Engineer: The target is calmodulin-lysine N-methyltransferase from Aphanomyces, possibly just one domain of it.

Target sequence: MVASILGAKHVVITEQPELVPLLRTNIRRNFPDGGVTATALSWGVAATNAFCDSFGAFDVVLSCDCIYQPLYGESWRALAVTMDVLCKRNPACVVLVSVERRHEDGIDAFLAYLPEATSLHATLYRTIPKIKKSLGDEGVGLELYRITLIQQ

Starting binder sequence: MTLILLKKKKKKNKKKDKEKKKEIEEEIEKQLIQLNQEIDVIEEENIGDISQILIHLQVIVLIMELNDFSDSLRKQLDELYDRVKELSNR

The two are predicted to dock like this:
Amino acid sequence: MVASILGAKHVVITEQPELVPLLRTNIRRNFPDGGVTATALSWGVAATNAFCDSFGAFDVVLSCDCIYQPLYGESWRALAVTMDVLCKRNPACVVLVSVERRHEDGIDAFLAYLPEATSLHATLYRTIPKIKKSLGDEGVGLELYRITLIQQ
Amino acid sequence: MTLILLKKKKKKNKKKDKEKKKEIEEEIEKQLIQLNQEIDVIEEENIGDISQILIHLQVIVLIMELNDFSDSLRKQLDELYDRVKELSNR
Repeated sequence: MVASILGAKHVVITEQPELVPLLRTNIRRNFPDGGVTATALSWGVAATNAFCDSFGAFDVVLSCDCIYQPLYGESWRALAVTMDVLCKRNPACVVLVSVERRHEDGIDAFLAYLPEATSLHATLYRTIPKIKKSLGDEGVGLELYRITLIQQ
Repeated sequence: MTLILLKKKKKKNKKKDKEKKKEIEEEIEKQLIQLNQEIDVIEEENIGDISQILIHLQVIVLIMELNDFSDSLRKQLDELYDRVKELSNR
């Protein structure tokens, strides 16, 4: 489920609009004490600014396996500018991204896009060892990136 | 396509609430035990549940990076991750 741990004052979970009703049902069941809100967010500058106008600024953003070009196309372009808006709203904001490396996943393109299109800096923070396949396969590893606003 | 956004409670308490850190470690260990139990009952007809378990693990990994937790807990996480990836590779 979602991280209700660590004393977060408020947690907002976003999804595509059509998935929000299901997400709200799951939150009600798993977090009856409140403190977790589900809402729609389409990625992009205008939508993210409107989102922040409603919810304020955030200190931590978690993105888990949101970049996979065969399934999601180049949506990572919109994701990058969404992160840029979030970090500009709170320069102390840290974005943590976990990705699984797959064939043609688009992760390197996303990482190259960040300095081109945003004021964000990404650092590979941790790699979880790849799992040895019993049938001898390429490594599938988990990579964690820390993304922050470049300060002057 | 899910983003999880958090507002922290306060600024001054970001350091050593030793008792709070212990409570968080216990909750994480409880969740790892629960995930292991979910893996134990994975069969061919519910193998699709693996993707939810993997997402849950990634969230725990990210949470542990926000806090410097024990090596024992990190080892439990890494072992569980290996179990999940073994199953997902069929």

All structures and binding outcomes here are computed, not measured.

The first variant changes the binder's strand, Ile4 to Val and Leu5 to Glu. The starting design, our parent, has no reliable placement on the target, so the old contacts are unknown. Does this weaken the interaction?

Analyst: Yes, it is predicted to, and the parent stays. The variant has no reliable placement either. Trading hydrophobic bulk for a charge may be costly, but no contacts confirm that.

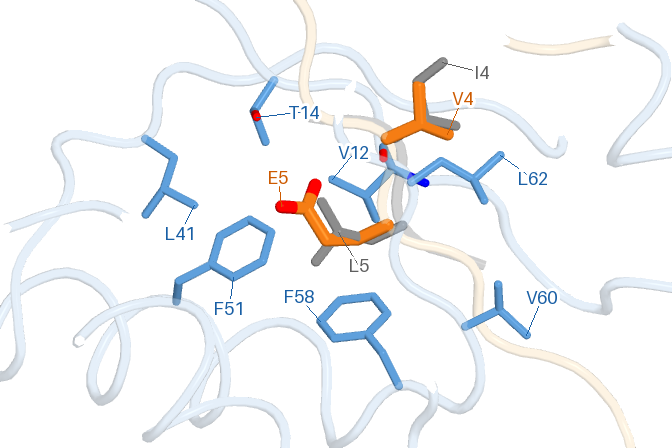
Ile4 to Val and Leu5 to Glu near target Val12, Phe51 and Phe58, with old side chains gray, new ones orange and target residues blue. The close-ups each come from a single predicted structure, whose polar contacts are dashed; the text counts only contacts that most of the models share.

Engineer: Take Thr2 to Ile, just before the strand, with Leu3 to Met and Leu5 to His within it. Which binds more strongly, variant or parent?

Analyst: The parent, by prediction. The binding mode remains uncertain, so I can't single out a substitution.

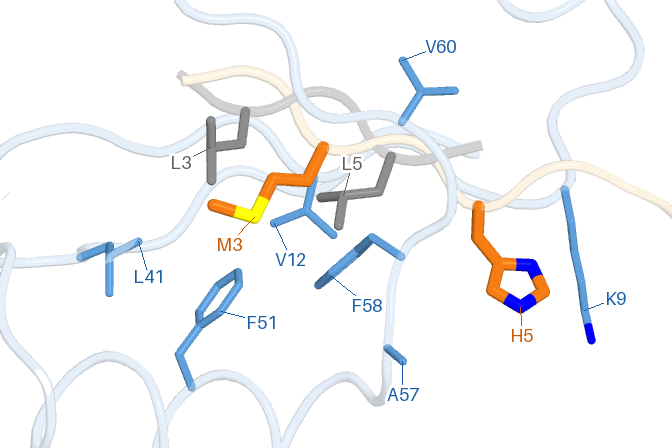
Leu3 to Met and Leu5 to His near target Val12, Leu41 and Phe58, with the old binder laid onto the new pose.

Engineer: What is your estimate for Glu65 to Asp in the second helix and Lys85 to Gln in the third: stronger, weaker or preserved binding?

Analyst: Preserved, by this estimate, so neither is adopted. Shortening an acid and removing a positive charge reveals little when neither design docks convincingly.

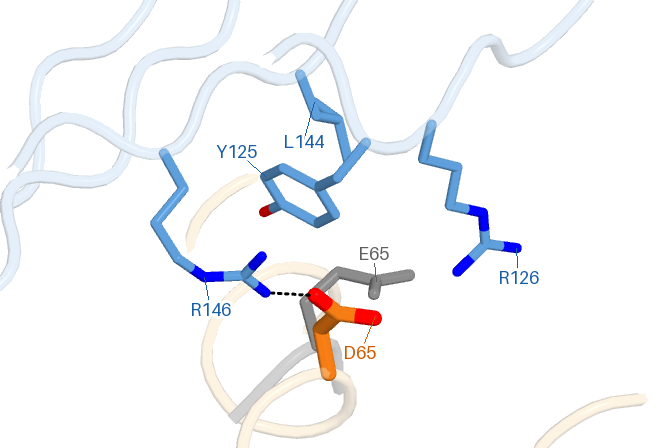
Glu65 to Asp near target Tyr125, Arg126 and Arg146.

Engineer: Back on the strand, do Leu3 to Ile and Leu5 to Ala weaken the interaction?

Analyst: Yes, in the prediction, and both are dropped. Alanine offers much less surface to bury, though without a trustworthy pose that explanation is a guess.

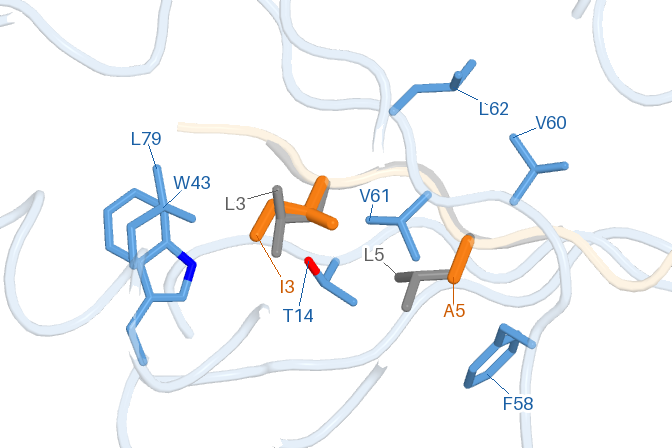
Leu3 to Ile and Leu5 to Ala near target Trp43, Phe58 and Leu79.

Engineer: How does Leu62 to Val in the second helix, with Asp78 to Ser in the third, rank against the parent?

Analyst: The parent is predicted to bind more strongly. Both side chains shrink, and valine suits helices less than leucine does, but there are no dependable contacts to judge by.

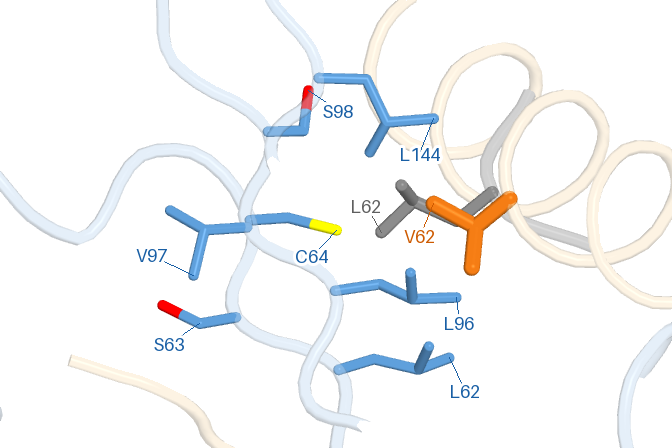
Binder Leu62 to Val near target Leu62, Leu96 and Leu144.

Engineer: Would you expect Leu5 to His, now with Lys20 to Leu in the first helix, to strengthen, weaken or preserve binding?

Analyst: I expect it to be preserved, so the parent stands. A credible pose does appear. His5 pairs its backbone with target Val12, hydrogen-bonds to Thr14 and rests against Phe51, Phe58 and Leu86, while Leu20 grazes target Gly7. Histidine can apparently fit here, so it may not explain the earlier decline.

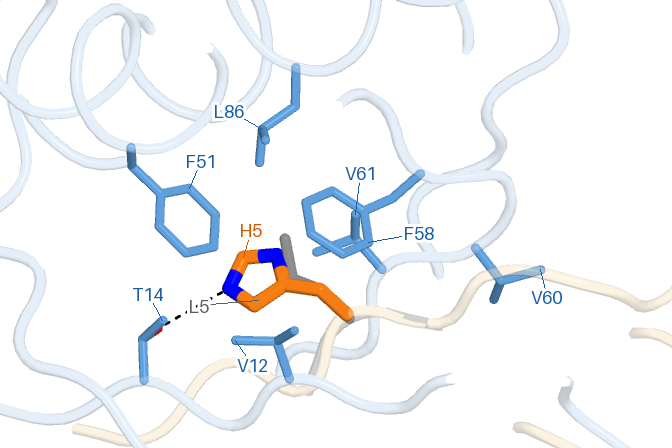
Leu5 to His among target Val12, Thr14, Phe51 and Phe58.

Engineer: Do Leu6 to Met in the binder's strand and Lys9 to Pro in the following loop weaken the interaction?

Analyst: No, the modelled interaction is essentially unaffected, and the pair isn't kept. Met6 makes backbone hydrogen bonds with target Asp59 and Val60 and nestles among Ala8, Val11 and Leu62. Pro9 only skims target Gly7 and Lys9. The contacts don't show why this brings no gain.

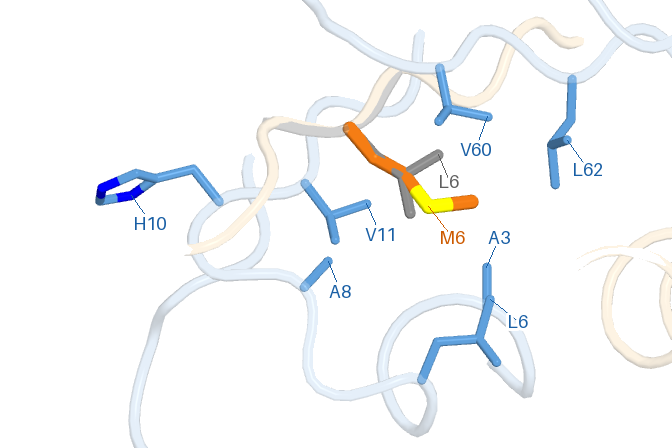
Binder Leu6 to Met beside target Ala8, Val11, Val60 and Leu62.

Engineer: Rank Ile24 to Leu in the first helix, plus Val59 to Phe in the second, against the parent.

Analyst: They look equivalent in the prediction, so nothing changes. Leu24 meets target Ile5 and Leu6, and Phe59 lies against target Val2, Leu62 and Cys64. These are reasonable hydrophobic matches, but apparently not enough.

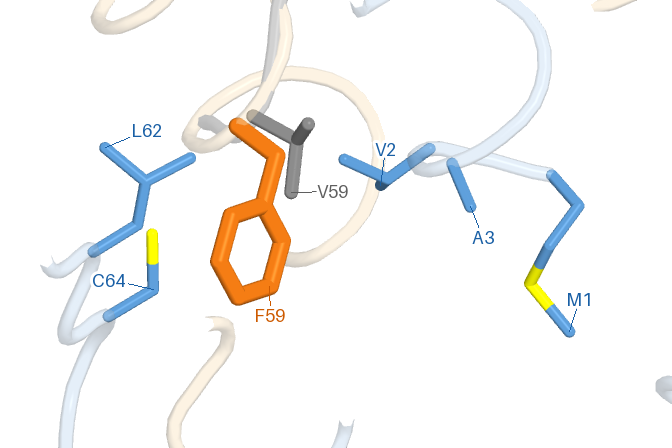
Val59 to Phe beside target Val2, Leu62 and Cys64.

Engineer: What is your estimate for Glu27 to Lys in the first helix and Asn67 to Trp in the second?

Analyst: Binding is preserved, by this estimate, and the parent remains. The charge reversal and the large ring leave the pose unresolved, so I have no contacts to interpret.

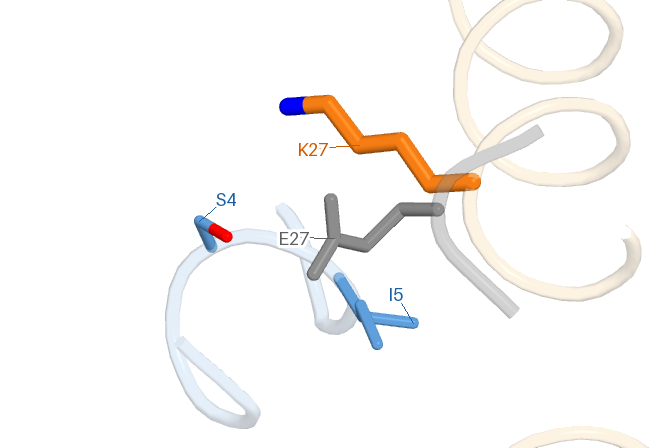
Glu27 to Lys near target Ser4 and Ile5.

Engineer: Do Tyr81 to Trp and Glu86 to Phe, both in the third helix, weaken the interaction?

Analyst: No, it is predicted to stay about level, and neither carries forward. Trp81 lies against target Arg126, Ile128 and Leu144 and hydrogen-bonds to the Thr127 backbone. Phe86 finds no consistent partner, so its ring probably adds little.

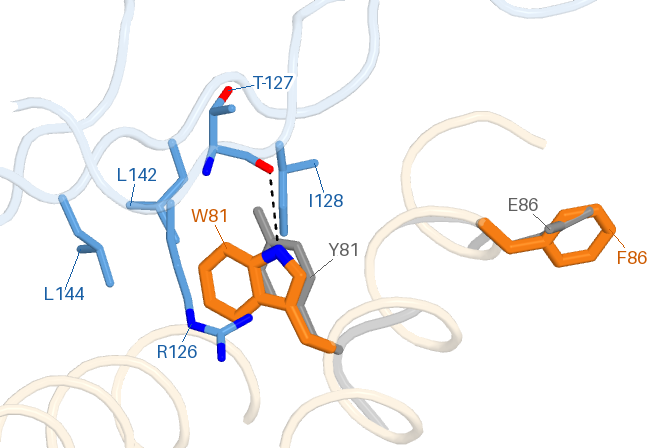
Tyr81 to Trp and Glu86 to Phe with target Arg126, Ile128 and Leu144, the old binder laid onto the new pose.

Engineer: Consider Leu6 to Met again, this time with Asp82 to Asn in the third helix. Variant or parent?

Analyst: The variant is predicted to bind more strongly and becomes the parent. Met6 again pairs with target Asp59 and Val60 and sits among Ala8, Val11 and Leu62. Asn82 hydrogen-bonds to the backbone of target Pro129 and Ile131. An amide can donate hydrogen bonds where aspartate cannot, which may help. Still, Met6 previously came with Pro9, so neither substitution is isolated.

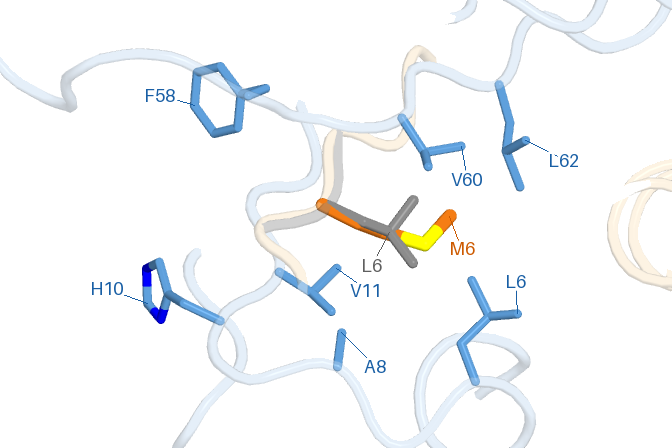
Binder Leu6 to Met among target Ala8, Val11, Val60 and Leu62.

Engineer: Next are Ile63 to Val and Asn67 to Tyr in the second helix, and Leu77 to Trp in the third. Ile63 touches target Val2 and Leu6, Asn67 has no regular partner, and Leu77 brushes target Ile128. Your estimate?

Analyst: Binding strengthens greatly, by this estimate, and all three enter the parent. Val63 meets target Ile5, Tyr67 hydrogen-bonds to the backbone of target Leu6, and Trp77 covers target Ile128 and Leu142. Binder Glu27 and Gln31 also gain contact with target Ser4, though some packing elsewhere is lost. The aromatics plausibly bridge gaps the shorter residues could not, but the credit belongs to the set.

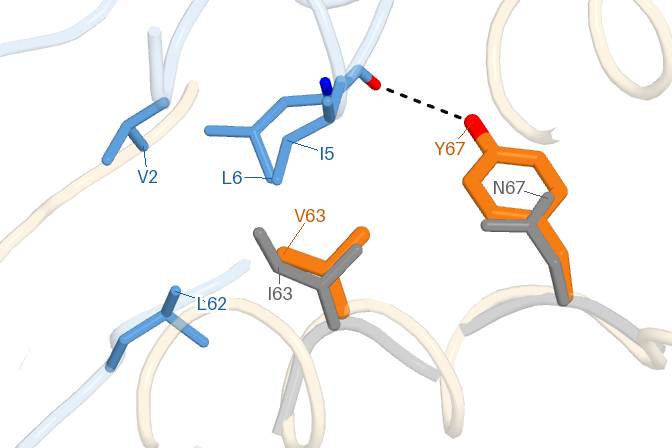
Ile63 to Val and Asn67 to Tyr beside target Val2, Ile5 and Leu6.

Engineer: Now take Val63 to Thr, with Arg74 to Gln and Asn89 to Gln in the third helix. Val63 rests on target Ile5, Arg74 lies against the like-charged target Arg126, and Asn89 grazes target Ile131. Do these weaken the interaction?

Analyst: No, predicted binding is essentially unaffected, and the parent stays. Thr63, Gln74 and Gln89 only brush target Leu62, Arg126 and Lys133, respectively, and the Ser4 contacts go. Relief of charge repulsion may be offset by lost packing.

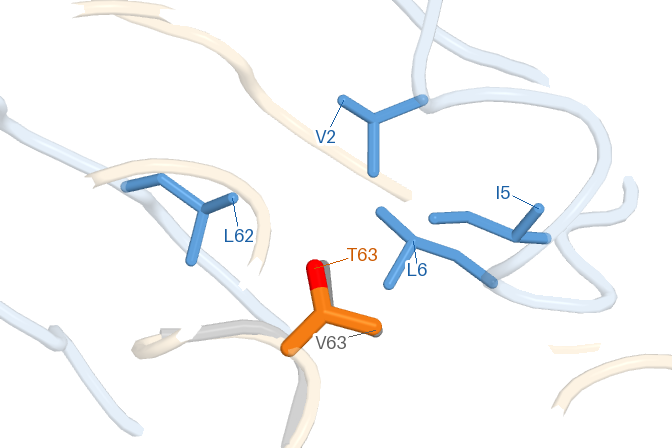
Val63 to Thr near target Ile5, Leu6 and Leu62.

Engineer: Binder Lys9 touches target Ala8 and Lys9, and Ile60, in the second helix, touches target Ile5. How do Lys9 to Asp and Ile60 to Trp rank against the parent?

Analyst: The parent is expected to bind more strongly and is retained. Asp9 merely grazes target Gly7 and Lys9, with no salt bridge, and Trp60 still reaches only Ile5. Binder Glu27 and Gln31 lose their hold on the target's N-terminus. The shorter loop residue may pack less well, or the bulky ring may displace that segment.

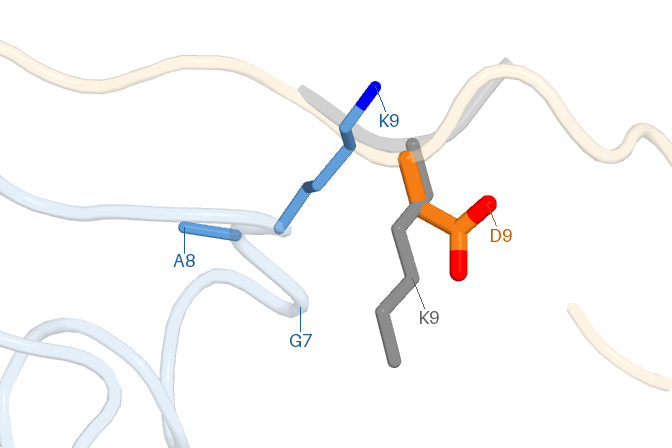
Binder Lys9 to Asp beside target Gly7, Ala8 and Lys9.

Engineer: What would you estimate for Leu3 to Phe and Glu65 to Tyr? Leu3 pairs with target Thr14 and contacts Trp43, Ser63 and Leu79. Glu65 lies on target Leu96 and Tyr125 and forms a salt bridge with Arg146.

Analyst: Binding is preserved, by this estimate, so neither is taken up. Phe3 keeps the pairing and leaves Trp43 for a wider patch including target Leu41, Val61 and Leu86. Tyr65 gives up the salt bridge but hydrogen-bonds to target Arg126 and touches Tyr125 and Leu144. Gains and losses may cancel.

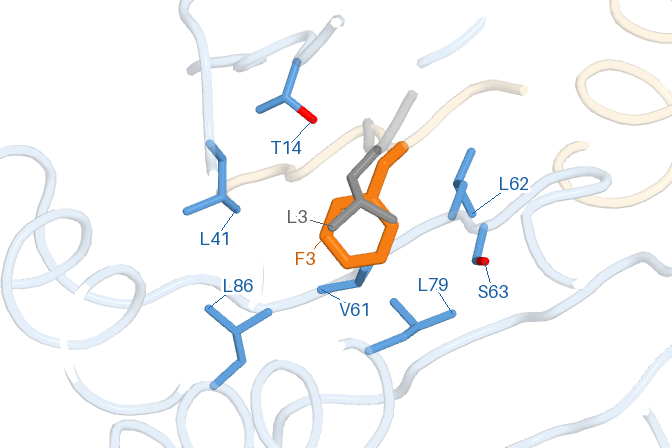
Leu3 to Phe among target Thr14, Leu41, Leu79 and Leu86.

Engineer: Do Lys8 to Leu and Arg74 to Tyr weaken the interaction? Lys8, at the strand's end, touches target Asp59 and hydrogen-bonds to it through the backbone. Arg74 still faces target Arg126.

Analyst: No, the predicted interaction tightens, and this becomes the parent. Leu8 keeps the hydrogen bond and adds packing on target Ala8 and Val60. Tyr74 lies against Arg126 without the repulsion. The glutamine variant also removed that charge, with no gain, so packing by either new residue may matter.

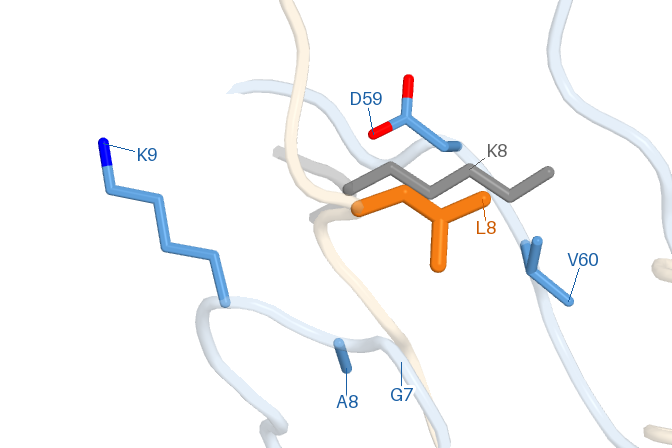
Lys8 to Leu beside target Ala8, Asp59 and Val60.

Engineer: Rank Met6 to Phe with binder Leu62 to Ala against the parent. Met6 sits on target Ala8, Val60 and Leu62, while the binder's Leu62 contacts target Leu62, Leu96, Val97, Ser98 and Leu144.

Analyst: The parent is predicted to bind far more strongly, and it stays. Phe6 keeps the backbone pairing and still finds hydrophobic neighbours, but Ala62 reaches only target Leu62. An emptied pocket is a likely cause, consistent with the earlier valine variant, although the phenylalanine could contribute.

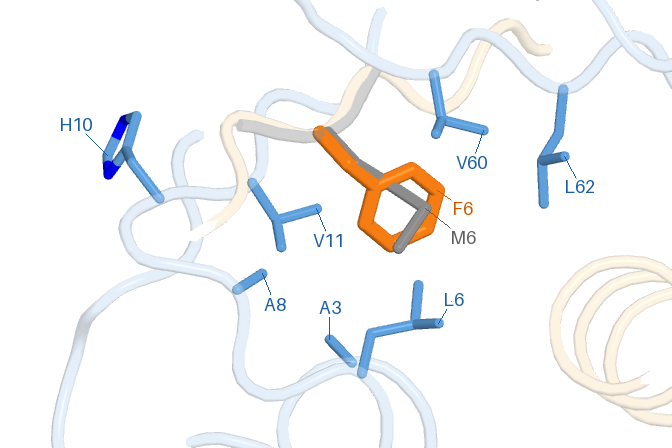
Met6 to Phe among target Leu6, Val11, Val60 and Leu62.

Engineer: What is your estimate for Glu27 to Ala, Glu65 to Asp and Lys85 to Gln? Glu27 now touches target Leu6, Glu65 bridges to target Arg146, and Lys85 bridges to target Glu100 while resting on Ile131.

Analyst: Binding weakens, by this estimate, so the parent holds. Ala27 shifts to target Ile5, Asp65 switches its salt bridge to target Arg126 and loses Leu96, and Gln85 only brushes target Lys130. Losing the original charge pairs may hurt. Asp65 and Gln85 looked neutral earlier, but that parent had no settled interface to disturb, and Ala27 is new here.

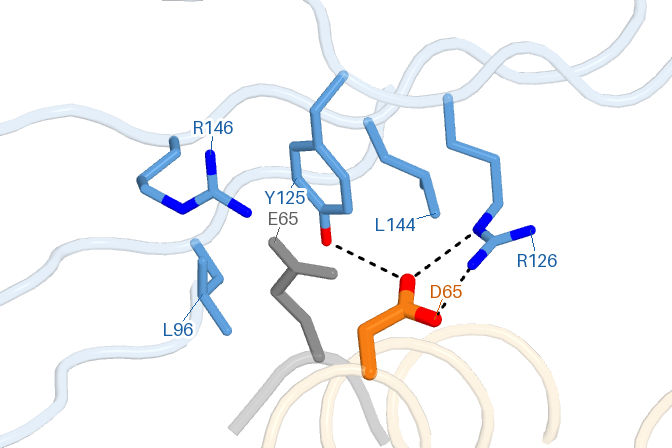
Glu65 to Asp beside target Tyr125, Arg126 and Arg146.

Engineer: Which design comes out best overall?

Analyst: The current parent, carrying Leu6 to Met, Lys8 to Leu, Ile63 to Val, Asn67 to Tyr, Arg74 to Tyr, Leu77 to Trp and Asp82 to Asn. It is predicted to bind far better than the start, with a confidently modelled interface.

Its sequence: MTLILMKLKKKKNKKKDKEKKKEIEEEIEKQLIQLNQEIDVIEEENIGDISQILIHLQVIVLVMELYDFSDSLYKQWDELYNRVKELSNR

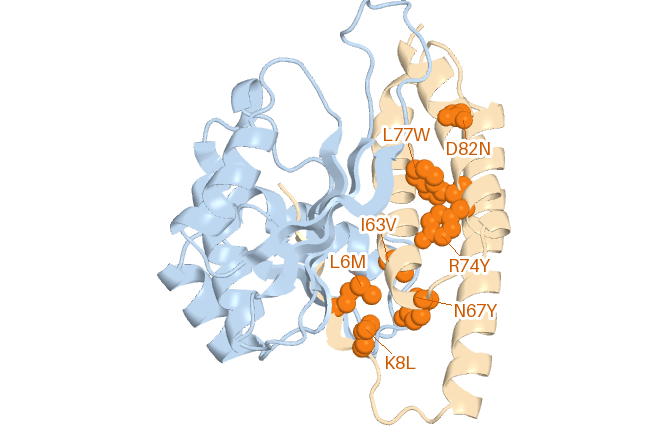
The final complex, with the target pale blue, the binder pale orange and side chains that differ from the start as orange spheres.

Engineer: So what does this target want from a binder?

Analyst: The predictions favor a strand at binder positions 3 to 8 that pairs with target Lys9 to Thr14 on one side and Asp59 to Leu62 on the other. Its side chains are mostly hydrophobic: Leu3 against target Trp43 and Leu79, Leu5 against Phe51 and Phe58, and Met6 and Leu8 against Ala8 and Val60.

On the helices, they favor a full-sized leucine at 62, filling the patch around target Leu96 and Leu144. Aromatics suit the surrounding surface, with Tyr67 reaching the backbone of target Leu6, Tyr74 on Arg126, and Trp77 and Tyr81 on Ile128. Asn82 rests on target Ile131, while Glu65 and Lys85 supply opposite charges for target Arg146 and Glu100.

They argue against shrinking position 62, putting alanine or glutamate at 5, giving up the salt bridges without compensation, and adding bulk that reaches no new surface. Because these substitutions come in groups, each preference remains an inference.